# A helical minibinder against the Nectin-4 V domain

The target is the Ig-like V-type domain of Nectin-4, a cell adhesion protein, from Xenopus tropicalis. The site spans several β-strands and their adjoining loops, with aromatic, polar and charged side chains all exposed. The binder has 85 residues and three helices. All structures and outcomes here are computational predictions, and none has been checked by experiment.

Target sequence: GVVHTEKSMTAVLGTDVTMPCYYQAEAGEKVAQVVWLKKGANGQNMEIALLNTEYGANIFGAYEGRIKEKAPLDPADGGIVLRNAVQPDEGTYLCRVNTFPAGNFDAELELK

Starting binder: PPGETEEERERRIMLEAGRRAVEQQREDVRDLLADPDDELAIELRETLDEIQRHLDEGDLEGAEALVDKVVRLIIELYKEKRANQ

Predicted starting complex, target first:
């Protein structure tokens, strides 16, 4: 299948930013999880959220308390809201949909 | 191969994709698996091995049934890693 997001978004400081991630599944695909990552300055990816319908939304590190998932969780819709945007939030984010057995499907979102 | 139905071909292709997905998953979680004495890391490794055995036996459904357990173990290991920093 295919992951859909916004290629580029402009955030207003102090506002909430909706970051879409919609997976268009094909028949027989199982979505295991949606993982949001942020690319670091040195090329390392940092996991910021993991979404799974059985285990819920798991938000990691400095993003705890700042990310809101859609409720109820939908395997096809891994969109999130980043609350109260600040300048360090700028950068490239990756929405990765892990499926079985077909594998991973990614889309990038640039937040400016 | 000769004599293969479309359904058999699709199943074979899905089993090969599953094997690649397990290999990719092991590489993606290599750092989570690094401590040989971590009980969660041991369980994750064993669960991935079990998925592989199902795939090697042609049991796609048995492999799929363990996918959510892998996700749970990955979540717990990330939480553990962040708590130790």
């Amino acid at each position: 299948g295919v992951v859909h997001t916004e290629k580029s978004m402009t955030a207003v400081l102090g506002t909430d930013v909706t970051m879409p991630c919609y997976y268009q599944a094909e028949a027989g695909e199982k979505v295991a999880q949606v993982v949001w990552l942020k690319k670091g300055a040195n090329g390392q990816n940092m996991e910021i959220a993991l979404l799974n319908t059985e285990y819920g939304a798991n938000i990691f590190g400095a993003y705890e308390g700042r990310i809101k998932e859609k409720a109820p969780l939908d395997p096809a819709d891994g969109g999130i809201v980043l609350r109260n945007a600040v300048q360090p939030d700028e950068g490239t984010y990756l929405c990765r949909v892990n499926t079985f057995p077909a594998g991973n499907f990614d889309a990038e979102l640039e937040l400016k | 191969p000769p004599g293969e139905t479309e359904e058999e071909r699709e199943r074979r292709i899905m089993l090969e994709a599953g094997r690649r997905a397990v290999e990719q998953q092991r590489e993606d979680v290599r750092d989570l698996l690094a401590d040989p004495d971590d009980e969660l890391a041991i369980e994750l490794r064993e669960t991935l091995d079990e998925i592989q055995r199902h795939l090697d036996e042609g049991d796609l459904e048995g492999a799929e049934a363990l996918v959510d357990k892998v996700v749970r173990l990955i979540i717990e290991l990330y939480k553990e890693k962040r708590a130790n920093q």

Each mutant is compared with the parent sequence, meaning the best design up to that point. Mutations are always in the binder.

## The periphery and the end of helix 3

We begin with Asp49→Glu, in helix 2, where the aspartate makes no lasting contact with the target. Computed binding is essentially unchanged, and the parent sequence stays. Glutamate finds no partner either, so the same charge on a longer arm probably makes little difference here.

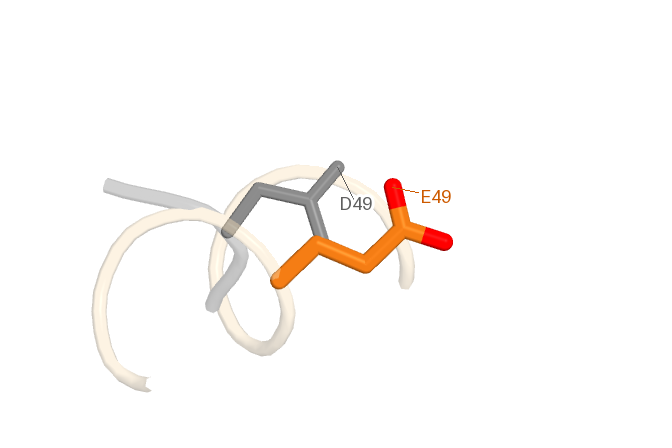
Asp49→Glu, with the old side chain gray and the new one orange; target residues, blue in the close-ups, are too distant to appear here. Only one of the repeated predictions is pictured each time, with dashes for its possible hydrogen bonds; the description keeps to bonds found in a majority of the models.

Met14→Trp replaces a helix 1 methionine that rests against target Pro101. The mutation is predicted to be tolerated, without benefit, and is not kept. Tryptophan covers target Ala102 as well as Pro101, but that extra patch of loop apparently adds little.

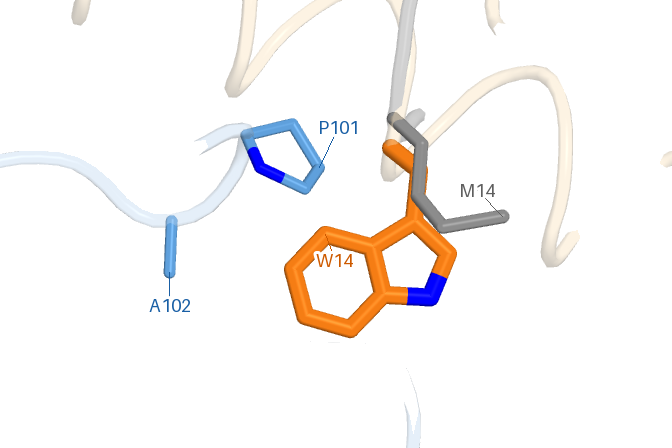
Met14→Trp beside target Pro101 and Ala102.

The next mutant combines Asp28→Gln, Tyr78→Met and Arg82→Asp. In helix 1, Asp28 only grazes target Asn104. In helix 3, Tyr78 hydrogen-bonds to target Glu47 and lies against target Phe60, while Arg82 has no settled partner. This mutant outperforms the parent sequence in silico by a wide margin, and all three mutations are carried forward.

Gln28 reaches target Arg96 and hydrogen-bonds to target Asn98. Met78 gives up the glutamate but stays on target Phe60. Asp82 joins it at that ring and hydrogen-bonds to the backbone of target Gly61, despite the like charge of target Glu64 nearby. Binder Leu55 also meets target Phe100. New anchors in separate parts of the site plausibly explain the gain, though no single mutation can take the credit.

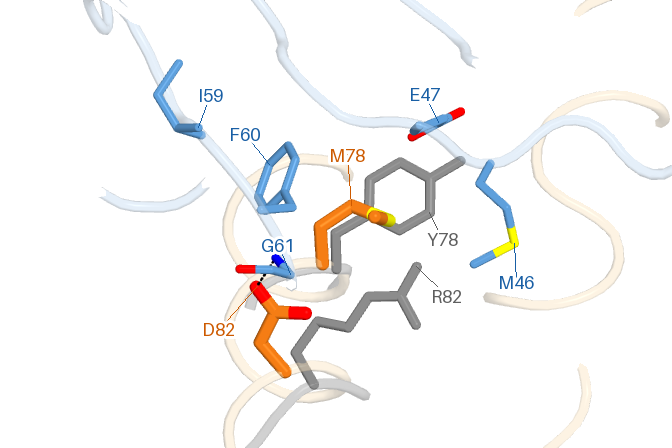
Arg82→Asp and Tyr78→Met near target Glu47, Phe60 and Gly61.

## Across the target's strands

Ile51→Val and Ile75→Met alter two isoleucines, the first touching target Phe100 and the second nestled among target Leu50, Tyr55 and Asn58. Predicted affinity is much lower, and both are discarded. Val51 no longer holds the ring, Met75 loses target Tyr55, and binder Gln28 lets go of its partners. Despite fresh contacts elsewhere, these modest changes of shape seem to unsettle how the bundle sits.

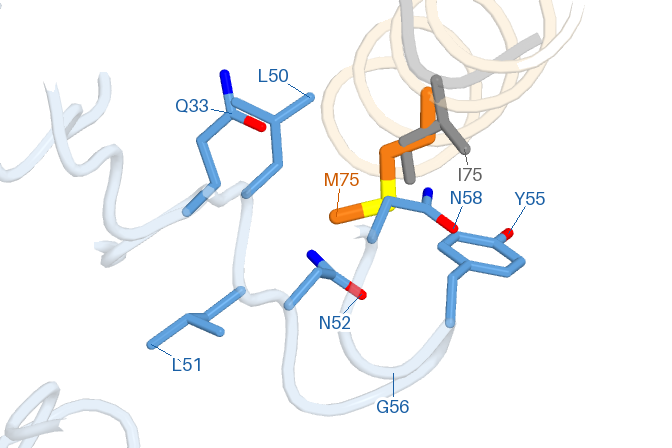
Ile75→Met among target Leu50, Tyr55 and Asn58.

Gln28→Gly removes the side chain that meets target Arg96 and Asn98, while Arg72→Gln changes one that leans on target Tyr55. Computed binding goes down, so the parent sequence stands. Gln72 still touches the tyrosine, whereas Gly28 has no stable contact. The glycine is the likelier cause, especially as it also tends to destabilize helices.

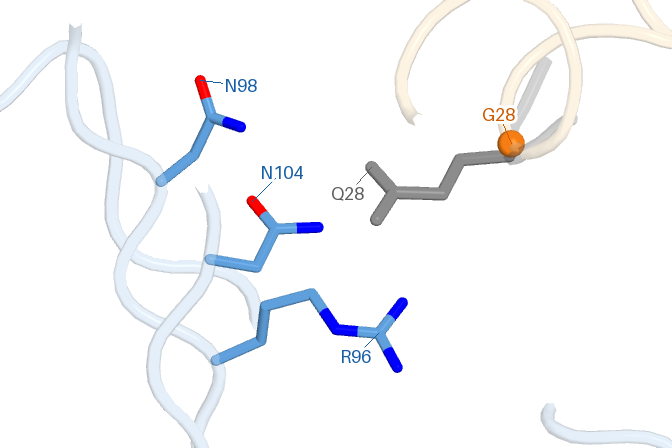
Gln28→Gly opposite target Arg96, Asn98 and Asn104.

Gln28→Leu revisits the position facing target Arg96 and Asn98. With it come Ile51→Phe, at a contact with target Phe100, and Asp82→Gln, at the contact with target Phe60 and Gly61. The combination is far inferior by the score and is dropped. Leu28 cannot make the side-chain hydrogen bond, Phe51 stays on target Phe100, and Gln82 trades the bond to the target's Gly61 backbone for one to its Glu64. Losing the original polar anchors may outweigh any relief of charge repulsion.

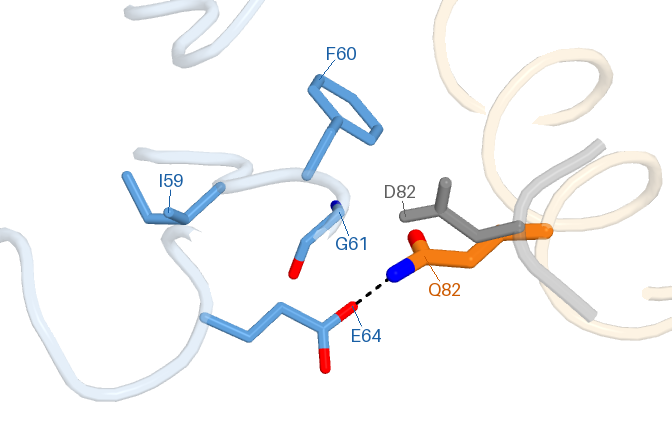
Asp82→Gln with target Phe60, Gly61 and Glu64.

Another mutant carries Gln24→Glu, Leu60→Lys and Ile75→Val. Gln24 skims target Gly103 and Asn104, Leu60 touches target Pro101, and Ile75 sits among target Leu50, Tyr55 and Asn58. The set is predicted to be severely damaging and is not kept. Glu24 and Lys60 retain their neighbors, but Val75 hardly reaches the surface, and binder Lys79 loses its hydrogen bond to target Asn58. Valine probably leaves a gap, and a charge beside the proline may add to the cost.

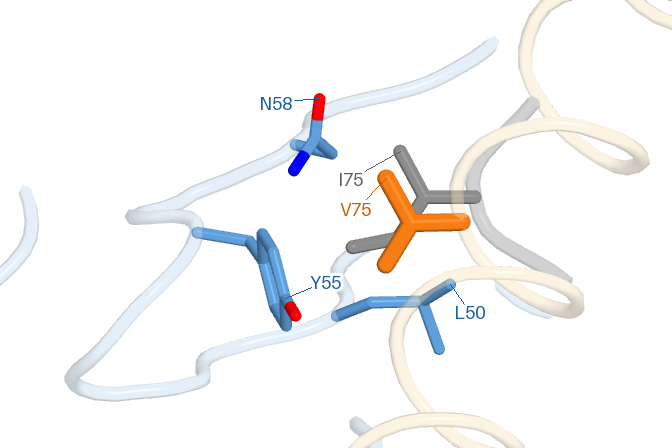
Ile75→Val facing target Leu50, Tyr55 and Asn58.

Leu60→Ile, Ala63→Met and Lys79→Ile all fall in helix 3, where the original residues contact target Pro101, Phe100 and Asn58, respectively. The mutant underperforms badly in silico and is set aside. It cannot be placed reliably on the target, so there are no contacts to explain the result. Crowding at position 63 and loss of the lysine's hydrogen bond are only guesses.

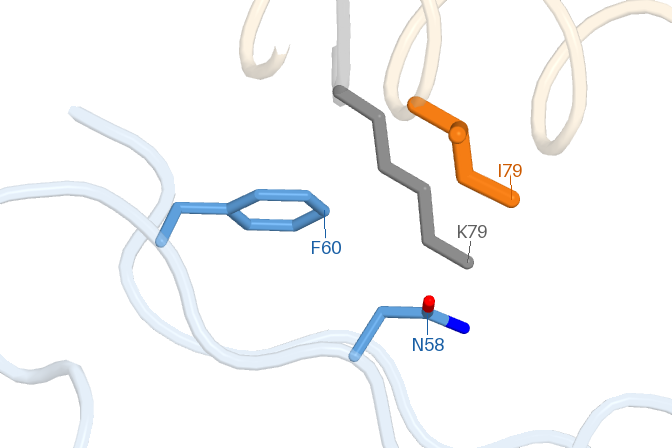
Lys79→Ile with target Asn58 and Phe60.

Met14→Ile, Ile75→Tyr and Asp82→Asn change the residues that meet, in turn, the target's Pro101, its Leu50–Tyr55–Asn58 patch, and its Phe60 and Gly61. Computed binding goes down steeply, leaving the parent sequence in place. Here too the model settles on no trustworthy arrangement. Tyrosine might be too large for the isoleucine's place, but the cause remains open.

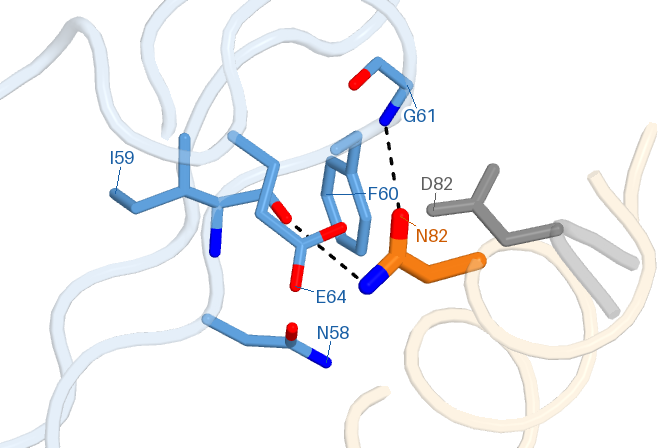
Asp82→Asn near target Phe60, Gly61 and Glu64.

## Around target Lys30 and Phe100

Val67→Ser changes just one helix 3 residue, which lies against target Phe100. Predicted affinity is far lower, and valine is retained. Serine loses the ring and merely brushes target Lys30. Because the mutation stands alone, it is good evidence that the model depends on nonpolar packing here.

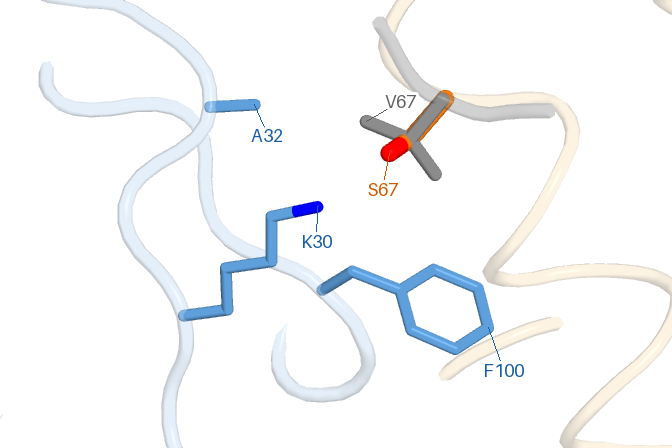
Val67→Ser beside target Lys30, Ala32 and Phe100.

Glu64→Phe and Val67→Phe bring aromatic rings to the same area. Both original residues touch target Phe100, and the binder's Glu64 also lies along target Lys30. The pair is predicted to be strongly damaging and is rejected. The phenylalanines keep those partners, so the contacts do not explain the drop. Excess bulk, or the loss of an acid near the lysine, could be responsible.

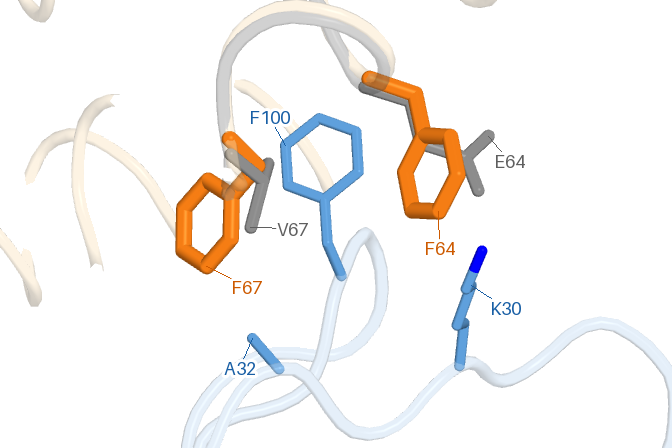
Glu64→Phe and Val67→Phe with target Lys30, Ala32 and Phe100.

## The helix 1 face and its neighbors

Ala17→Gln lengthens a residue that just reaches target Pro101, and Gln28→Glu puts a charge on the one facing target Arg96 and Asn98. Computed binding goes up, and this mutant becomes the parent sequence. Gln17 lies across target Pro101 and Ala102. Glu28 forms a salt bridge with target Arg96 and hydrogen-bonds to target Asn98 and Asn104. Glutamate seems to combine a complementary charge with the reach that the starting aspartate lacks, although either mutation could supply the gain.

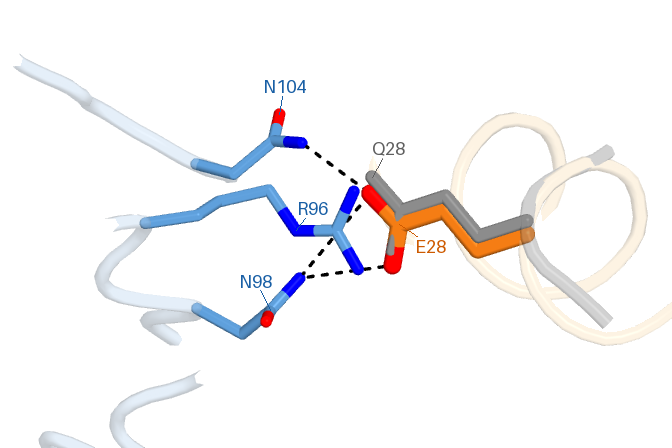
Gln28→Glu opposite target Arg96, Asn98 and Asn104.

Next door, Val29→Trp enlarges a residue with no persistent target contact. The mutation is predicted to be advantageous and joins the parent sequence. The indole reaches target Val35 and Glu47, probably spanning a gap that valine cannot. Binder Glu28 packs less closely against target Arg96 but keeps the salt bridge. Meanwhile, binder Gln24 gains a hydrogen bond to the backbone of target Asn104, and binder Val71 and Met78 pick up target Tyr55 and Leu50, respectively.

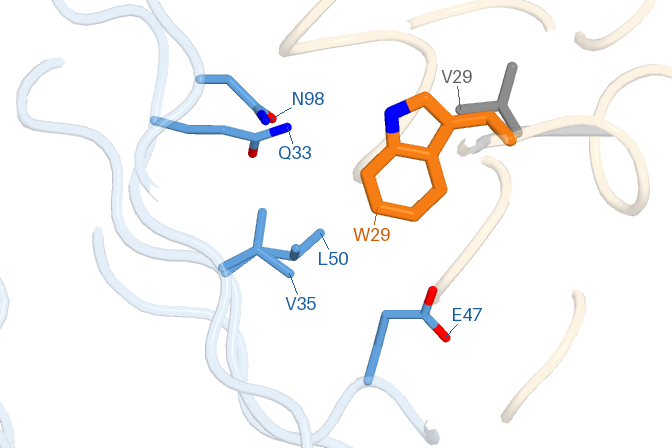
Val29→Trp near target Gln33, Val35 and Glu47.

Gln17→Val, Val71→Tyr and Arg72→Met come together. Gln17 covers target Pro101 and Ala102, Val71 sits among target Ala32, Gln33, Asn52 and Tyr55, and Arg72 flanks that same tyrosine. The mutant is inferior by the score and is not adopted. Val17 keeps only the alanine, Tyr71 exchanges target Asn52 and Tyr55 for Asn98, and Met72 stays on target Tyr55. Binder Glu28 also loses its hydrogen bond to target Asn98, perhaps because the new ring intrudes there.

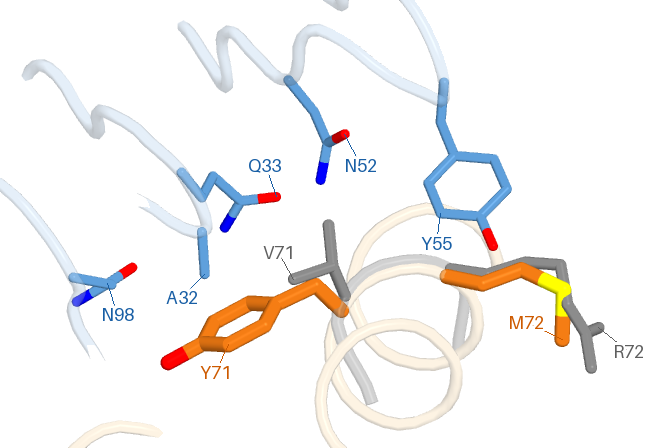
Val71→Tyr and Arg72→Met among target Ala32, Gln33, Asn52, Tyr55 and Asn98.

Gly18→Trp adds a side chain where the binder lightly touches target Phe100 and Pro101, and Trp29→Tyr changes the ring lying on target Val35 and Glu47. Predicted affinity is sharply lower, so neither is kept. Tyr29 hydrogen-bonds to target Gln33 but loses the tryptophan's packing. Trp18 settles against target Phe100 and Pro101, while binder Leu60 and Ala63 come away from the phenylalanine. The added indole may be displacing helix 3 from a surface it already uses.

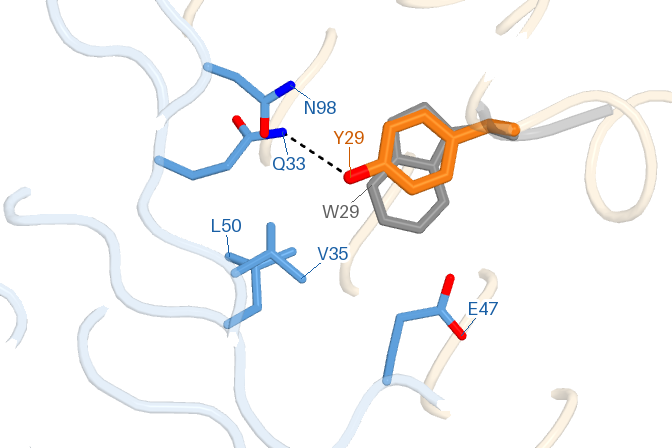
Trp29→Tyr with target Gln33, Val35 and Glu47.

Gly18→Trp appears again, now with Gln17→Trp and Gln24→Leu. In the parent sequence, Gln17 and Gly18 face the target's Phe100–Ala102 stretch, and Gln24 bonds to the backbone of target Asn104. This mutant underperforms heavily in silico and is dropped. Both tryptophans contact target Pro101, Leu24 shifts to target Gly103 without the hydrogen bond, and binder Leu60, Ala63 and Glu64 all lose target Phe100. The recurring pattern suggests crowding by Trp18, although that mutation is not tested alone.

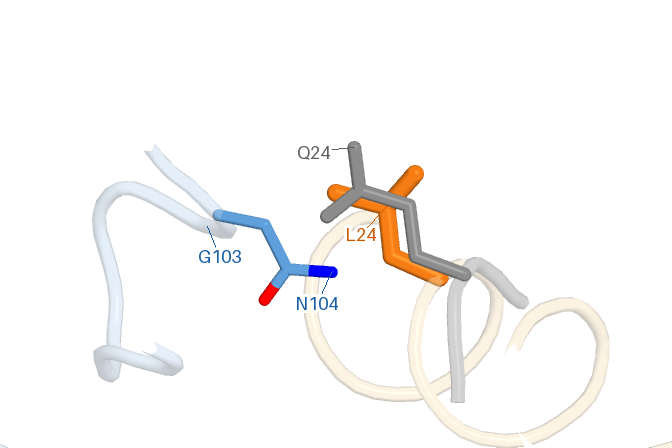
Gln24→Leu beside target Gly103 and Asn104.

## The rim at target Tyr55 and Lys30

Arg72→Met, on its own this time, replaces the arginine alongside target Tyr55. Predicted affinity is about level, and the parent sequence stays. Methionine maintains the contact, although binder Lys79 loses its bond to target Asn58. Position 72 apparently needs no charge, which points to Val17 or Tyr71 as the liability in the earlier mutant containing Met72.

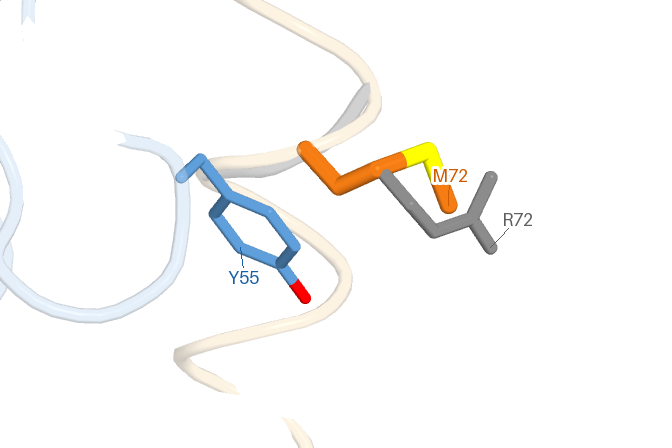
Arg72→Met against target Tyr55.

Gly18→Ala, His54→Val and Glu64→Asp touch all three helices. Gly18 skirts target Phe100 and Pro101, His54 has no regular partner, and the binder's Glu64 rests on target Lys30 and Phe100. The set is predicted to be tolerated but no better, and is not carried forward. Ala18 fits against both of the glycine's neighbors and makes a backbone hydrogen bond with the proline. Asp64 forms a salt bridge with target Lys30, and Val54 stays out of contact. These gains may be offset as binder Val67 loses target Lys30 and Ala32, and binder Lys79 its hydrogen bond.

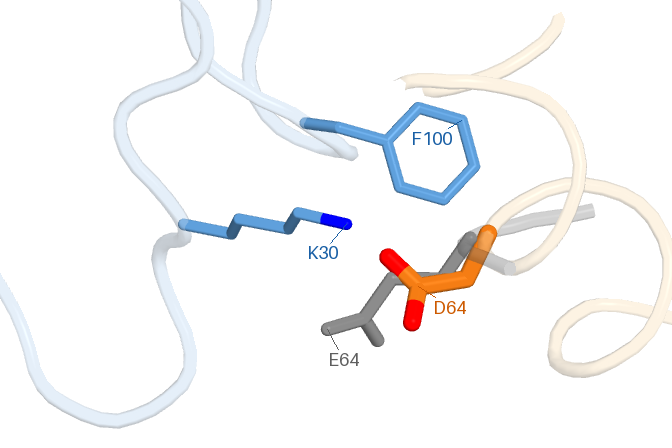
Glu64→Asp with target Lys30 and Phe100.

## The whole interface

The best design carries Ala17→Gln, Asp28→Glu, Val29→Trp, Tyr78→Met and Arg82→Asp relative to the start. It far outperforms the starting binder in silico, and its interface is modelled with confidence.

Final binder: PPGETEEERERRIMLEQGRRAVEQQREEWRDLLADPDDELAIELRETLDEIQRHLDEGDLEGAEALVDKVVRLIIELMKEKDANQ

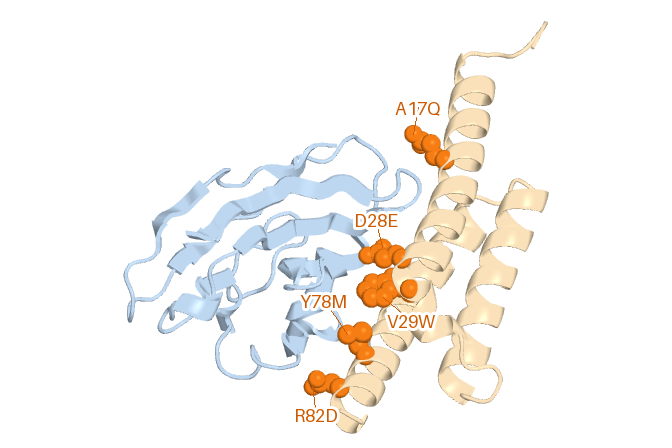
The final complex, with the target pale blue, the binder pale orange and side chains that differ from the start shown as orange spheres.

The predictions favor a binder that lays compact nonpolar side chains along helix 3: Leu60, Ala63 and Val67 around target Phe100, then Val71 and Ile75 by target Tyr55. The evidence is most direct for Val67. Every replacement of Ile75 also fares badly, though always alongside other mutations. At the helix's end, the favored combination puts Met78 and Asp82 on target Phe60, with the aspartate bonded to the backbone of target Gly61.

On helix 1, they favor a long acidic side chain at position 28 for target Arg96, Asn98 and Asn104, and tryptophan at 29 to reach target Val35 and Glu47. Glutamines at 17 and 24 follow the target from Pro101 to Asn104. Binder positions 14, 49 and 72 each accept a substitution with little predicted effect.

The changes to avoid, by these predictions, are a small polar residue at binder position 67, a reshaped side chain at 75, and loss of hydrogen bonding at 28. Large rings at 18, 64, 67 or 71 also appear only in mutants with lower predicted affinity. Added bulk seems to pay when it reaches an unused patch of the target's strands and leaves the existing packing largely intact.